Side-chain swaps in a minibinder against a PilZ domain-containing protein

The binder covers a patch of β-strands and neighboring loops on a PilZ domain-containing protein from Nitrospirota. The strands present phenylalanines among charged side chains, and one loop carries a phenylalanine, a tryptophan and a proline. The binder is a helical miniprotein of 71 residues that meets this surface with its first, second and fourth helices.

Target sequence: MNRHASTVRGSERSDEVTENERRGRRVDLSCRVFFFGKDDFEGEAVLVDVSTGGCQISTSETIAVGALLKLSIFLPDHKWPMRVDEVIVRWAQDGRYGIEFTSIRLAQRERLRALVMKGKG

Starting binder sequence: MFIAMVEALKGSSYEEHERFLAKQSAEELTGLYIAEAATIEDPGALEQAKDDFLMLMDWHRYVKYRLRKAQ

Predicted complex (target, then binder):
Amino acid sequence: MNRHASTVRGSERSDEVTENERRGRRVDLSCRVFFFGKDDFEGEAVLVDVSTGGCQISTSETIAVGALLKLSIFLPDHKWPMRVDEVIVRWAQDGRYGIEFTSIRLAQRERLRALVMKGKG
Amino acid sequence: MFIAMVEALKGSSYEEHERFLAKQSAEELTGLYIAEAATIEDPGALEQAKDDFLMLMDWHRYVKYRLRKAQ
């Protein structure tokens, strides 16, 4: 057994091995993202990657960690944007933002799952 | 009608969609949806129409945002 004696959390049991299952697979896509929130806050970004549970975007706009937004992701798969009803910004680093999807309608969640599965082939 | 419009949009490019949306008002799009949604009996079809409507409204906002940025 590896030396997971570190108290950080060295268990290989699920935390590391289930990255794919926990967050879903990530697909690298470069497409437009439109975001908006309260008080006319809105902006444009480029998608970096996406999974069933969230995405990473790149933008020159400043977005607060903890911001609640709506997203439109202009995916190439159906020539129709994917709408996410609510997301929360979980982290920010160097113009990149980690996004968790907190509310997404069933049809869009199924579309996202299919996209992620297809991206792995 | 709303459903036919959506199907036509799904069959064309994003650029064609955006040129179309730039000419519409939020009020016009909403009116089209409300009128047709009132005639839909199948719950699944109604949910699909609502999904498409919500996306169109957000997309319309995006198109107006881009126009303000004067690209």
């Amino acid at each position: 057994m590896n030396r997971h004696a570190s108290t950080v959390r060295g268990s290989e049991r699920s935390d590391e091995v289930t990255e794919n299952e926990r967050r879903g697979r990530r697909v690298d896509l470069s497409c437009r993202v439109f975001f908006f929130g309260k008080d006319d806050f809105e902006g444009e970004a480029v998608l970096v990657d996406v999974s069933t549970g969230g995405c990473q975007i790149s933008t020159s706009e400043t977005i607060a960690v903890g911001a609640l937004l709506k997203l439109s992701i202009f995916l190439p798969d159906h020539k129709w944007p994917m709408r996410v009803d609510e997301v929360i910004v979980r982290w920010a680093q160097d113009g990149r933002y980690g996004i968790e999807f907190t509310s997404i309608r069933l049809a869009q969640r199924e579309r996202l799952r299919a996209l992620v599965m297809k991206g792995k082939g | 009608m709303f459903i036919a419009m959506v199907e036509a949009l799904k069959g064309s490019s994003y650029e064609e969609h955006e040129r179309f949306l730039a000419k519409q008002s939020a009020e016009e799009l909403t009116g089209l949806y409300i009128a047709e949604a009132a005639t839909i009996e199948d719950p699944g079809a109604l949910e699909q129409a609502k999904d498409d409507f919500l996306m169109l409204m957000d997309w319309h906002r995006y198109v107006k945002y881009r126009l303000r940025k004067a690209q």

All structures and effects on binding described here are predicted by computation, and none is measured at the bench. Each variant is built on and compared with the reference, the best design so far, which at first is the starting binder.

Tyr62Met, in helix 4, is strongly disfavored by the calculation. The tyrosine hydrogen-bonds to target Arg32 and Glu44 and lies against Phe34 and Phe74. Methionine has neither its ring nor its hydroxyl, which may explain the drop, but the variant cannot be placed reliably on the target, so its contacts are unknown. Tyr62 stays.

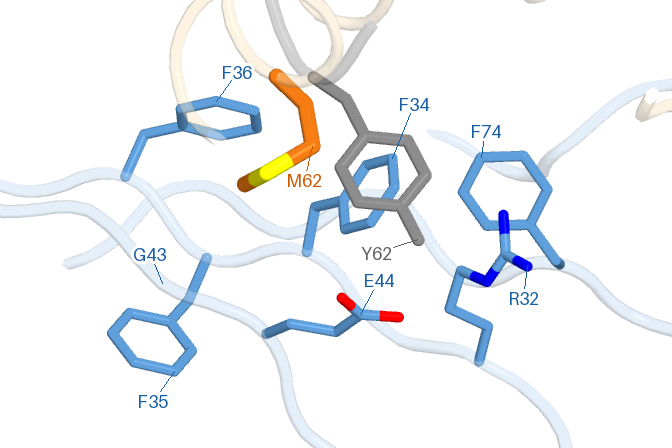
Tyr62Met near target Arg32, Phe34, Glu44 and Phe74, with the old side chain in gray, the new one in orange and target residues in blue. Here and below, any dashes link polar atoms that lie close in one sampled model; the description keeps to bonds found in a majority of the models.

With Met55Ile, also in helix 4, predicted affinity is higher. Both side chains touch target Trp80, Pro81 and Arg83. Elsewhere, binder Asp52 gains a hydrogen bond to target Trp80, while binder Tyr65 loses contact with target Glu44. The branched, less flexible isoleucine may fit this loop more snugly. This variant becomes the reference.

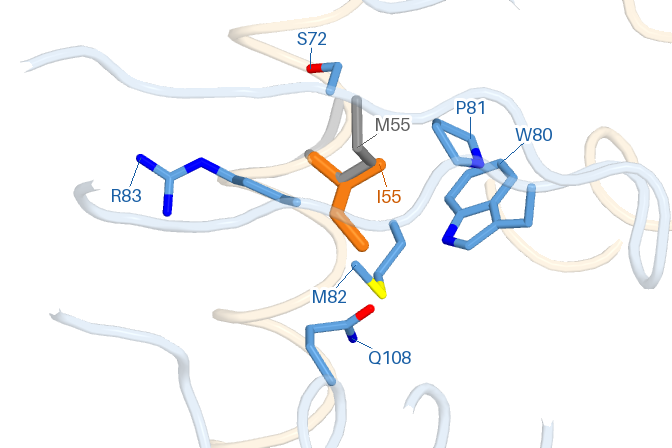
Met55Ile beside target Trp80, Pro81 and Arg83.

The Leu9Met variant is predicted to bind more tightly. This helix 1 position rests against target Trp80 before and after the swap, and binder His17 now reaches that tryptophan too. A longer, flexible methionine plausibly adapts better to the indole ring. The swap is carried forward, making the reference Leu9Met + Met55Ile.

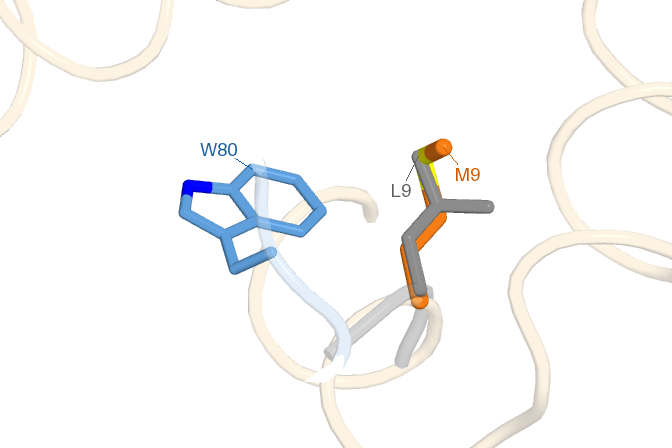
Leu9Met beside target Trp80.

Leu54Tyr leaves predicted affinity about the same. From helix 4, either residue lies against target Arg83 and Arg105. An aromatic ring can pair well with arginine, but here it finds no new partner and seems to offer no advantage. The reference keeps Leu54.

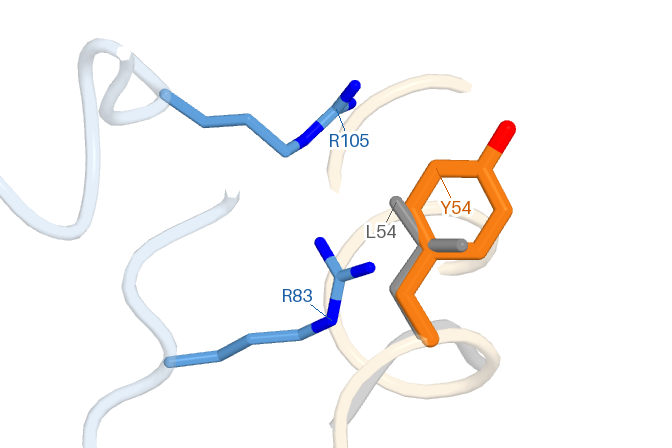
Leu54Tyr with target Arg83 and Arg105.

Ile55Met, which restores the starting residue, is computed to be unfavorable. The target partners are again Trp80, Pro81 and Arg83, so the contacts alone do not explain the difference. The preference for isoleucine holds with Met9 in the binder and probably reflects shape or rigidity. Ile55 is retained.

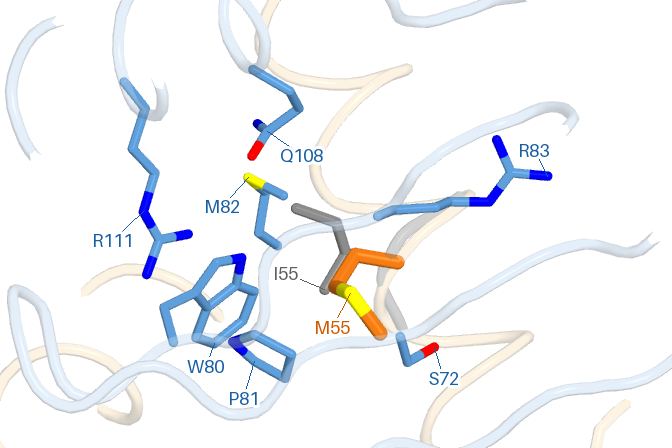
Ile55Met with target Trp80, Pro81 and Arg83.

For Asp52Glu in helix 4, the calculation shows no real preference. Aspartate both touches target Trp80 and hydrogen-bonds to it. The longer glutamate keeps the hydrogen bond but gives up the close packing, apparently at little cost. The reference is unchanged.

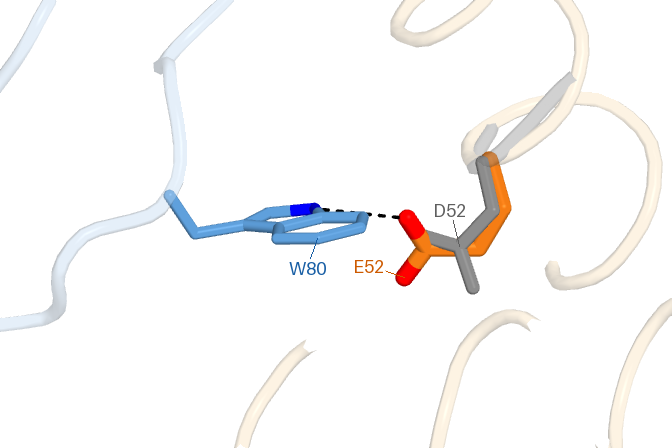
Asp52Glu next to target Trp80.

Val6Leu is about as likely to bind as the reference, by the model. Either side chain meets target Trp80 from helix 1. Binder Tyr14 loses contact with target Pro81, and binder His17 with target Trp80, so the extra bulk appears to be absorbed by small shifts. Val6 stays.

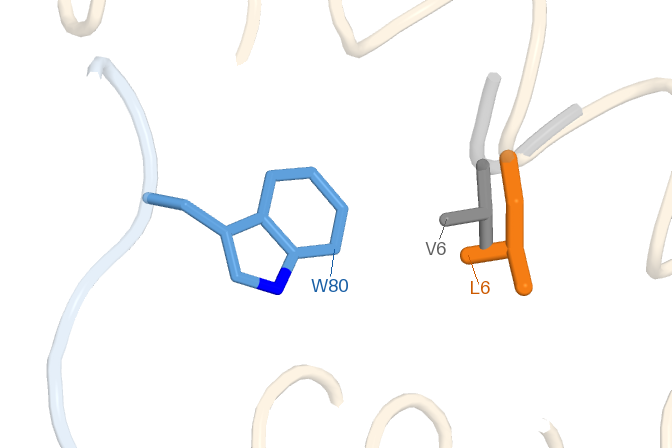
Val6Leu next to target Trp80.

Predicted affinity is far lower with Tyr62Val. Valine touches target Phe34 and Phe36, but it no longer reaches Phe74 and cannot hydrogen-bond to Arg32 or Glu44. Other helix 4 contacts shift, including a new salt bridge from binder Asp58 to target Lys70. A small hydrophobic group seems a poor substitute for the long, polar-tipped ring, and the swap is dropped.

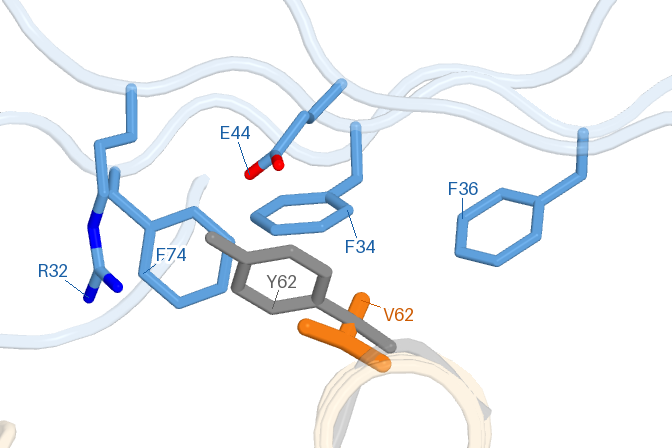
Tyr62Val among target Arg32, Phe34, Phe36, Glu44 and Phe74.

Tyr14Phe, in helix 2, is disfavored by the calculation. The tyrosine nestles against target Phe74, Leu75, Lys79, Trp80 and Pro81 and hydrogen-bonds to the backbone of Leu75 and Trp80. Phenylalanine loses those bonds and settles against target Arg32, Phe74 and His78. In this reference, the hydroxyl may help hold the ring in place on the loop. Tyr14 is kept.

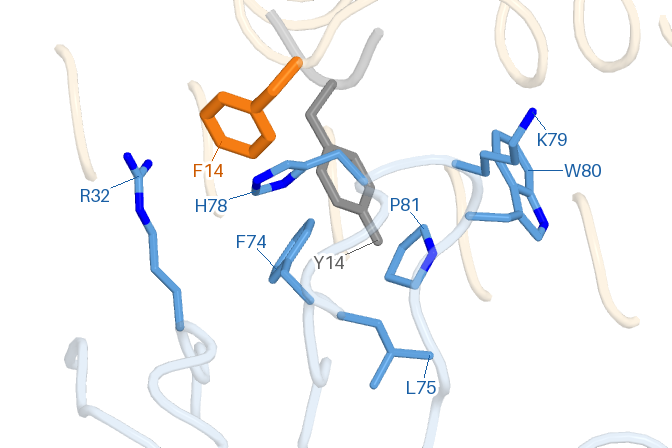
Tyr14Phe with target Arg32, Phe74, Leu75, His78 and Trp80.

The charge reversal Glu47Arg is computed to be roughly neutral. The helix 4 glutamate forms a salt bridge with target Arg105, whereas arginine only grazes that residue. This ion pair seems to contribute little, perhaps because water competes for both charges. The swap is not carried forward.

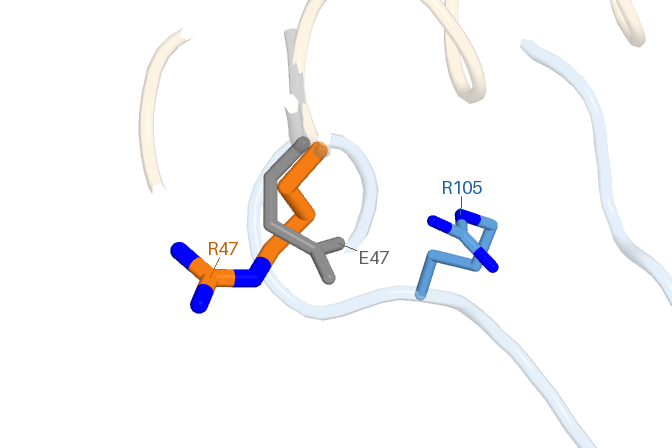
Glu47Arg near target Arg105.

With Tyr14Asp, the design is predicted to bind more weakly. The short, charged aspartate makes only a glancing contact with target Lys79, so both the ring's packing and the hydrogen bonds to the loop backbone disappear. Leaving that part of the loop uncovered is the likely cost. The reference stands.

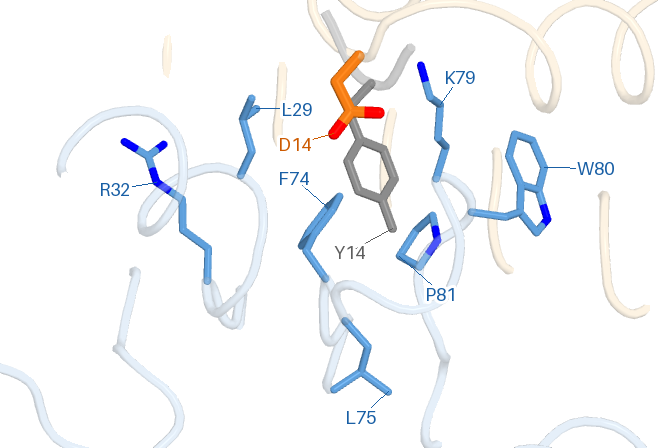
Tyr14Asp with target Phe74, Leu75, Lys79, Trp80 and Pro81.

Trp59Leu makes little difference to predicted affinity. The binder's helix 4 tryptophan touches target Phe74, Trp80 and Pro81, and leucine keeps Phe74 and Pro81. A smaller hydrophobic residue appears sufficient here, possibly because other binder side chains still surround target Trp80. Trp59 remains in the reference.

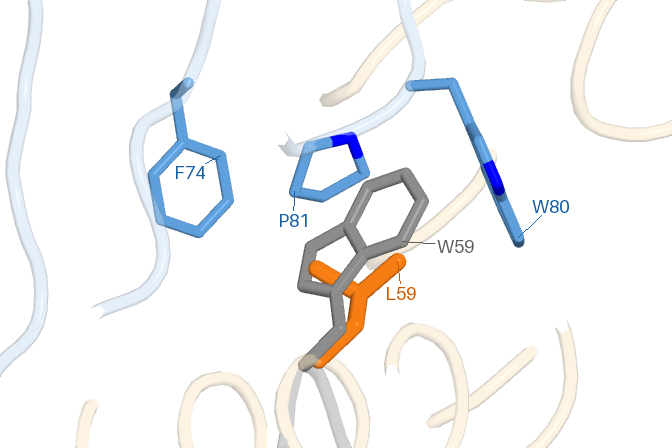
Trp59Leu beside target Phe74, Trp80 and Pro81.

By the model, Tyr65His is less likely to bind. The tyrosine, late in helix 4, lies across target Phe34, Glu42 and Gly43. Histidine keeps Phe34 and Glu42, hydrogen-bonds to the latter and trades Gly43 for Glu44, while binder Tyr62 loses its hydrogen bond to target Glu44. The smaller ring may cover the strand less well and disturb its neighbor. Tyr65 stays.

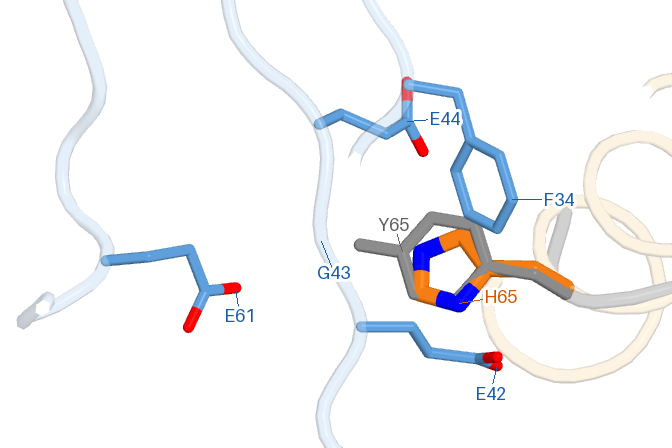
Tyr65His with target Phe34, Glu42, Gly43 and Glu44.

Tyr62Arg is computed to be highly unfavorable. Arginine forms salt bridges with target Glu42 and Glu44 and touches Phe34, Phe36 and Gly43, but the tyrosine's contacts with Arg32 and Phe74 are gone, and distant parts of the interface rearrange. Together with the methionine and valine results, this suggests that neither charge pairing nor hydrophobicity alone replaces the tyrosine. The swap is set aside.

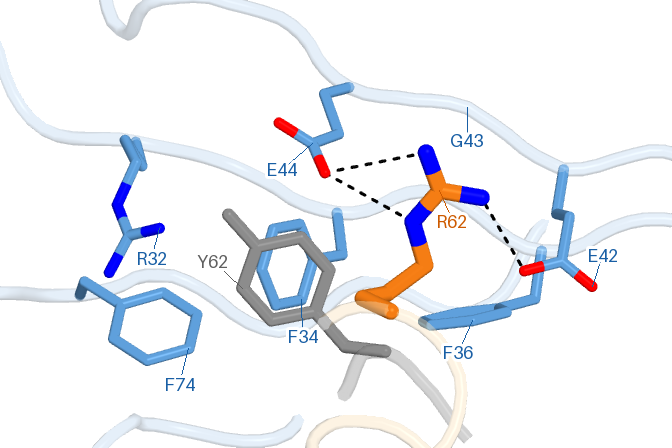
Tyr62Arg among target Arg32, Phe34, Glu42, Glu44 and Phe74.

The Tyr65Ser variant is predicted to bind much more weakly. Serine hydrogen-bonds to target Glu42 but gives up the packing across Phe34, Glu42 and Gly43. Glycine leaves room on a strand for a flat ring to lie close, and the order of tyrosine, then histidine, then serine suggests that covering this patch matters more than the added hydrogen bond. The reference keeps Tyr65.

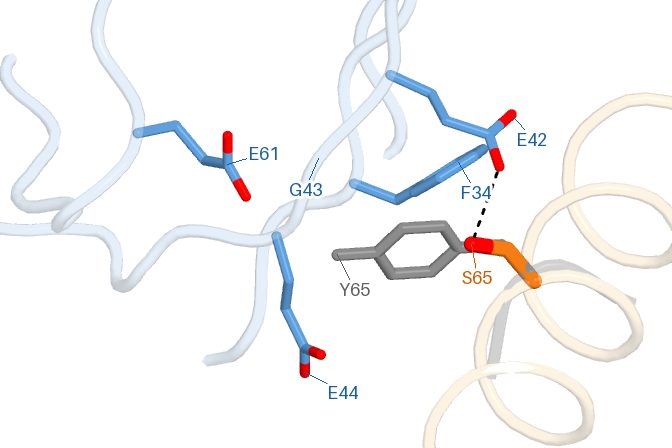
Tyr65Ser with target Phe34, Glu42, Gly43 and Glu44.

Asp52Ile is neither favored nor disfavored by the calculation. Isoleucine has no persistent contact with the target, so the hydrogen bond to Trp80 is lost, and binder His17 and Ile55 also slip off that residue. This hydrogen bond therefore looks dispensable, which makes it a doubtful explanation for the earlier gain from Met55Ile. Asp52 stays.

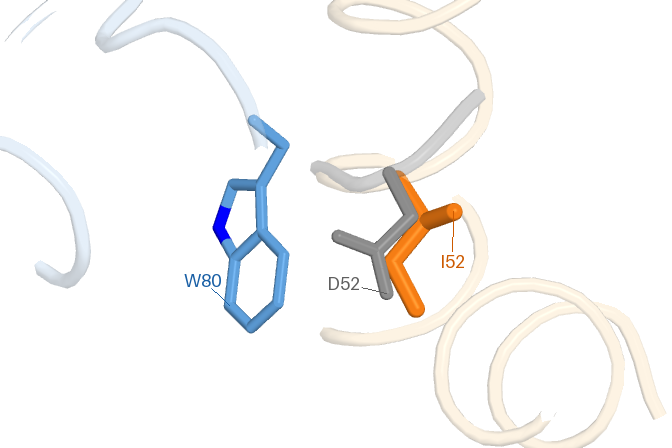
Asp52Ile near target Trp80.

His17Asn, in helix 2, gives higher predicted affinity. Histidine leans on target Trp80, whereas asparagine makes no lasting contact with the target, so the contacts do not explain the gain. The smaller residue might ease crowding beside the loop. The reference becomes Leu9Met + His17Asn + Met55Ile.

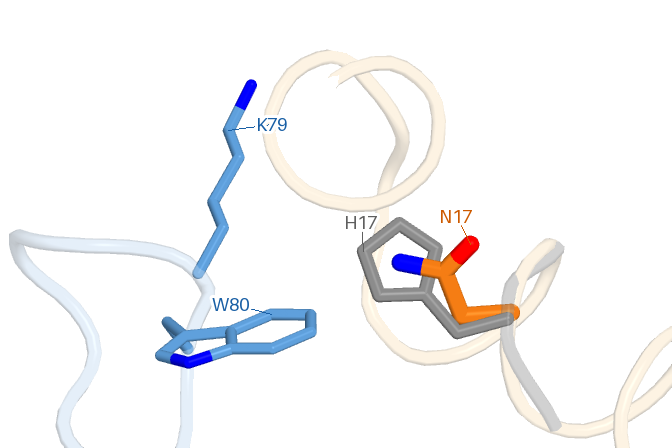
His17Asn near target Lys79 and Trp80.

Tyr14Phe, repeated on this new reference, is predicted to bind about as tightly. The backbone hydrogen bonds are lost again, as is a contact between binder Leu56 and target Trp80, but this time the ring stays against target Phe74, Lys79 and Trp80. With Asn17 in the binder, it seems able to hold its place without the hydroxyl, so the cost of a swap can depend on its neighbors. Tyr14 is retained.

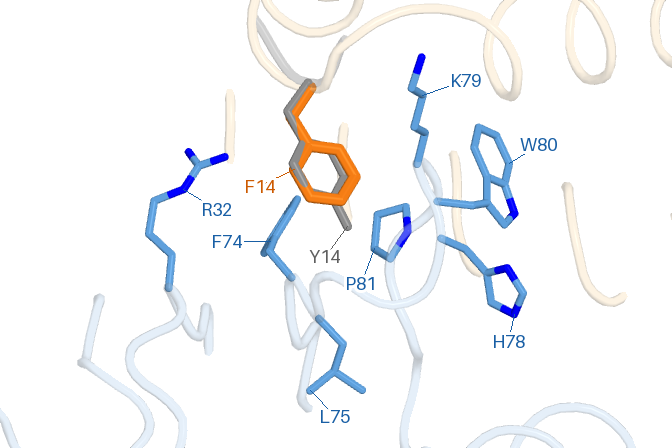
Tyr14Phe with target Phe74, Leu75, Lys79, Trp80 and Pro81.

The best design overall is Leu9Met + His17Asn + Met55Ile. Its predicted affinity is far higher than that of the starting binder, and its interface is modelled with confidence.

Final binder sequence: MFIAMVEAMKGSSYEENERFLAKQSAEELTGLYIAEAATIEDPGALEQAKDDFLILMDWHRYVKYRLRKAQ

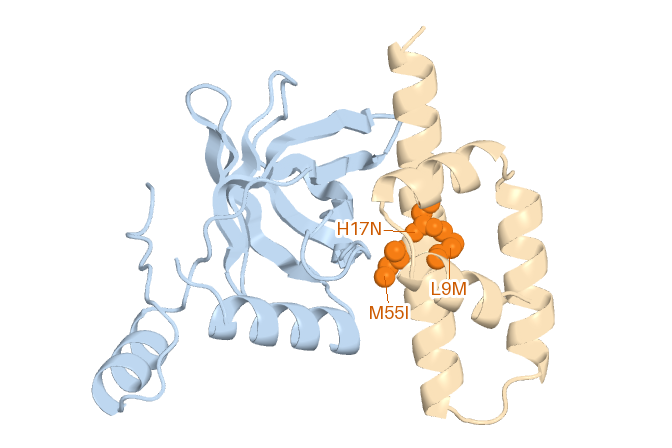
The whole final complex, with the target in pale blue, the binder in pale orange and binder Met9, Asn17 and Ile55 as orange spheres.

On the target's strands, the predictions favor tyrosines at binder positions 62 and 65. Tyr62 packs against target Phe34 and Phe74 while hydrogen-bonding to Arg32 and Glu44, and binder Tyr65 covers target Phe34, Glu42 and Gly43. Every smaller or nonaromatic replacement tried at these positions is disfavored, even when it adds a salt bridge or hydrogen bond.

Around the target's Trp80 loop, the predictions favor well-fitted hydrophobic side chains from the binder: methionine over leucine at 9, isoleucine over methionine at 55, and an aromatic ring at 14, where tyrosine is the safer choice and aspartate is one to avoid. Asparagine is preferred to histidine at 17, although it has no steady target partner. Binder positions 6, 47, 52, 54 and 59 tolerate the individual swaps tried, with no predicted gain.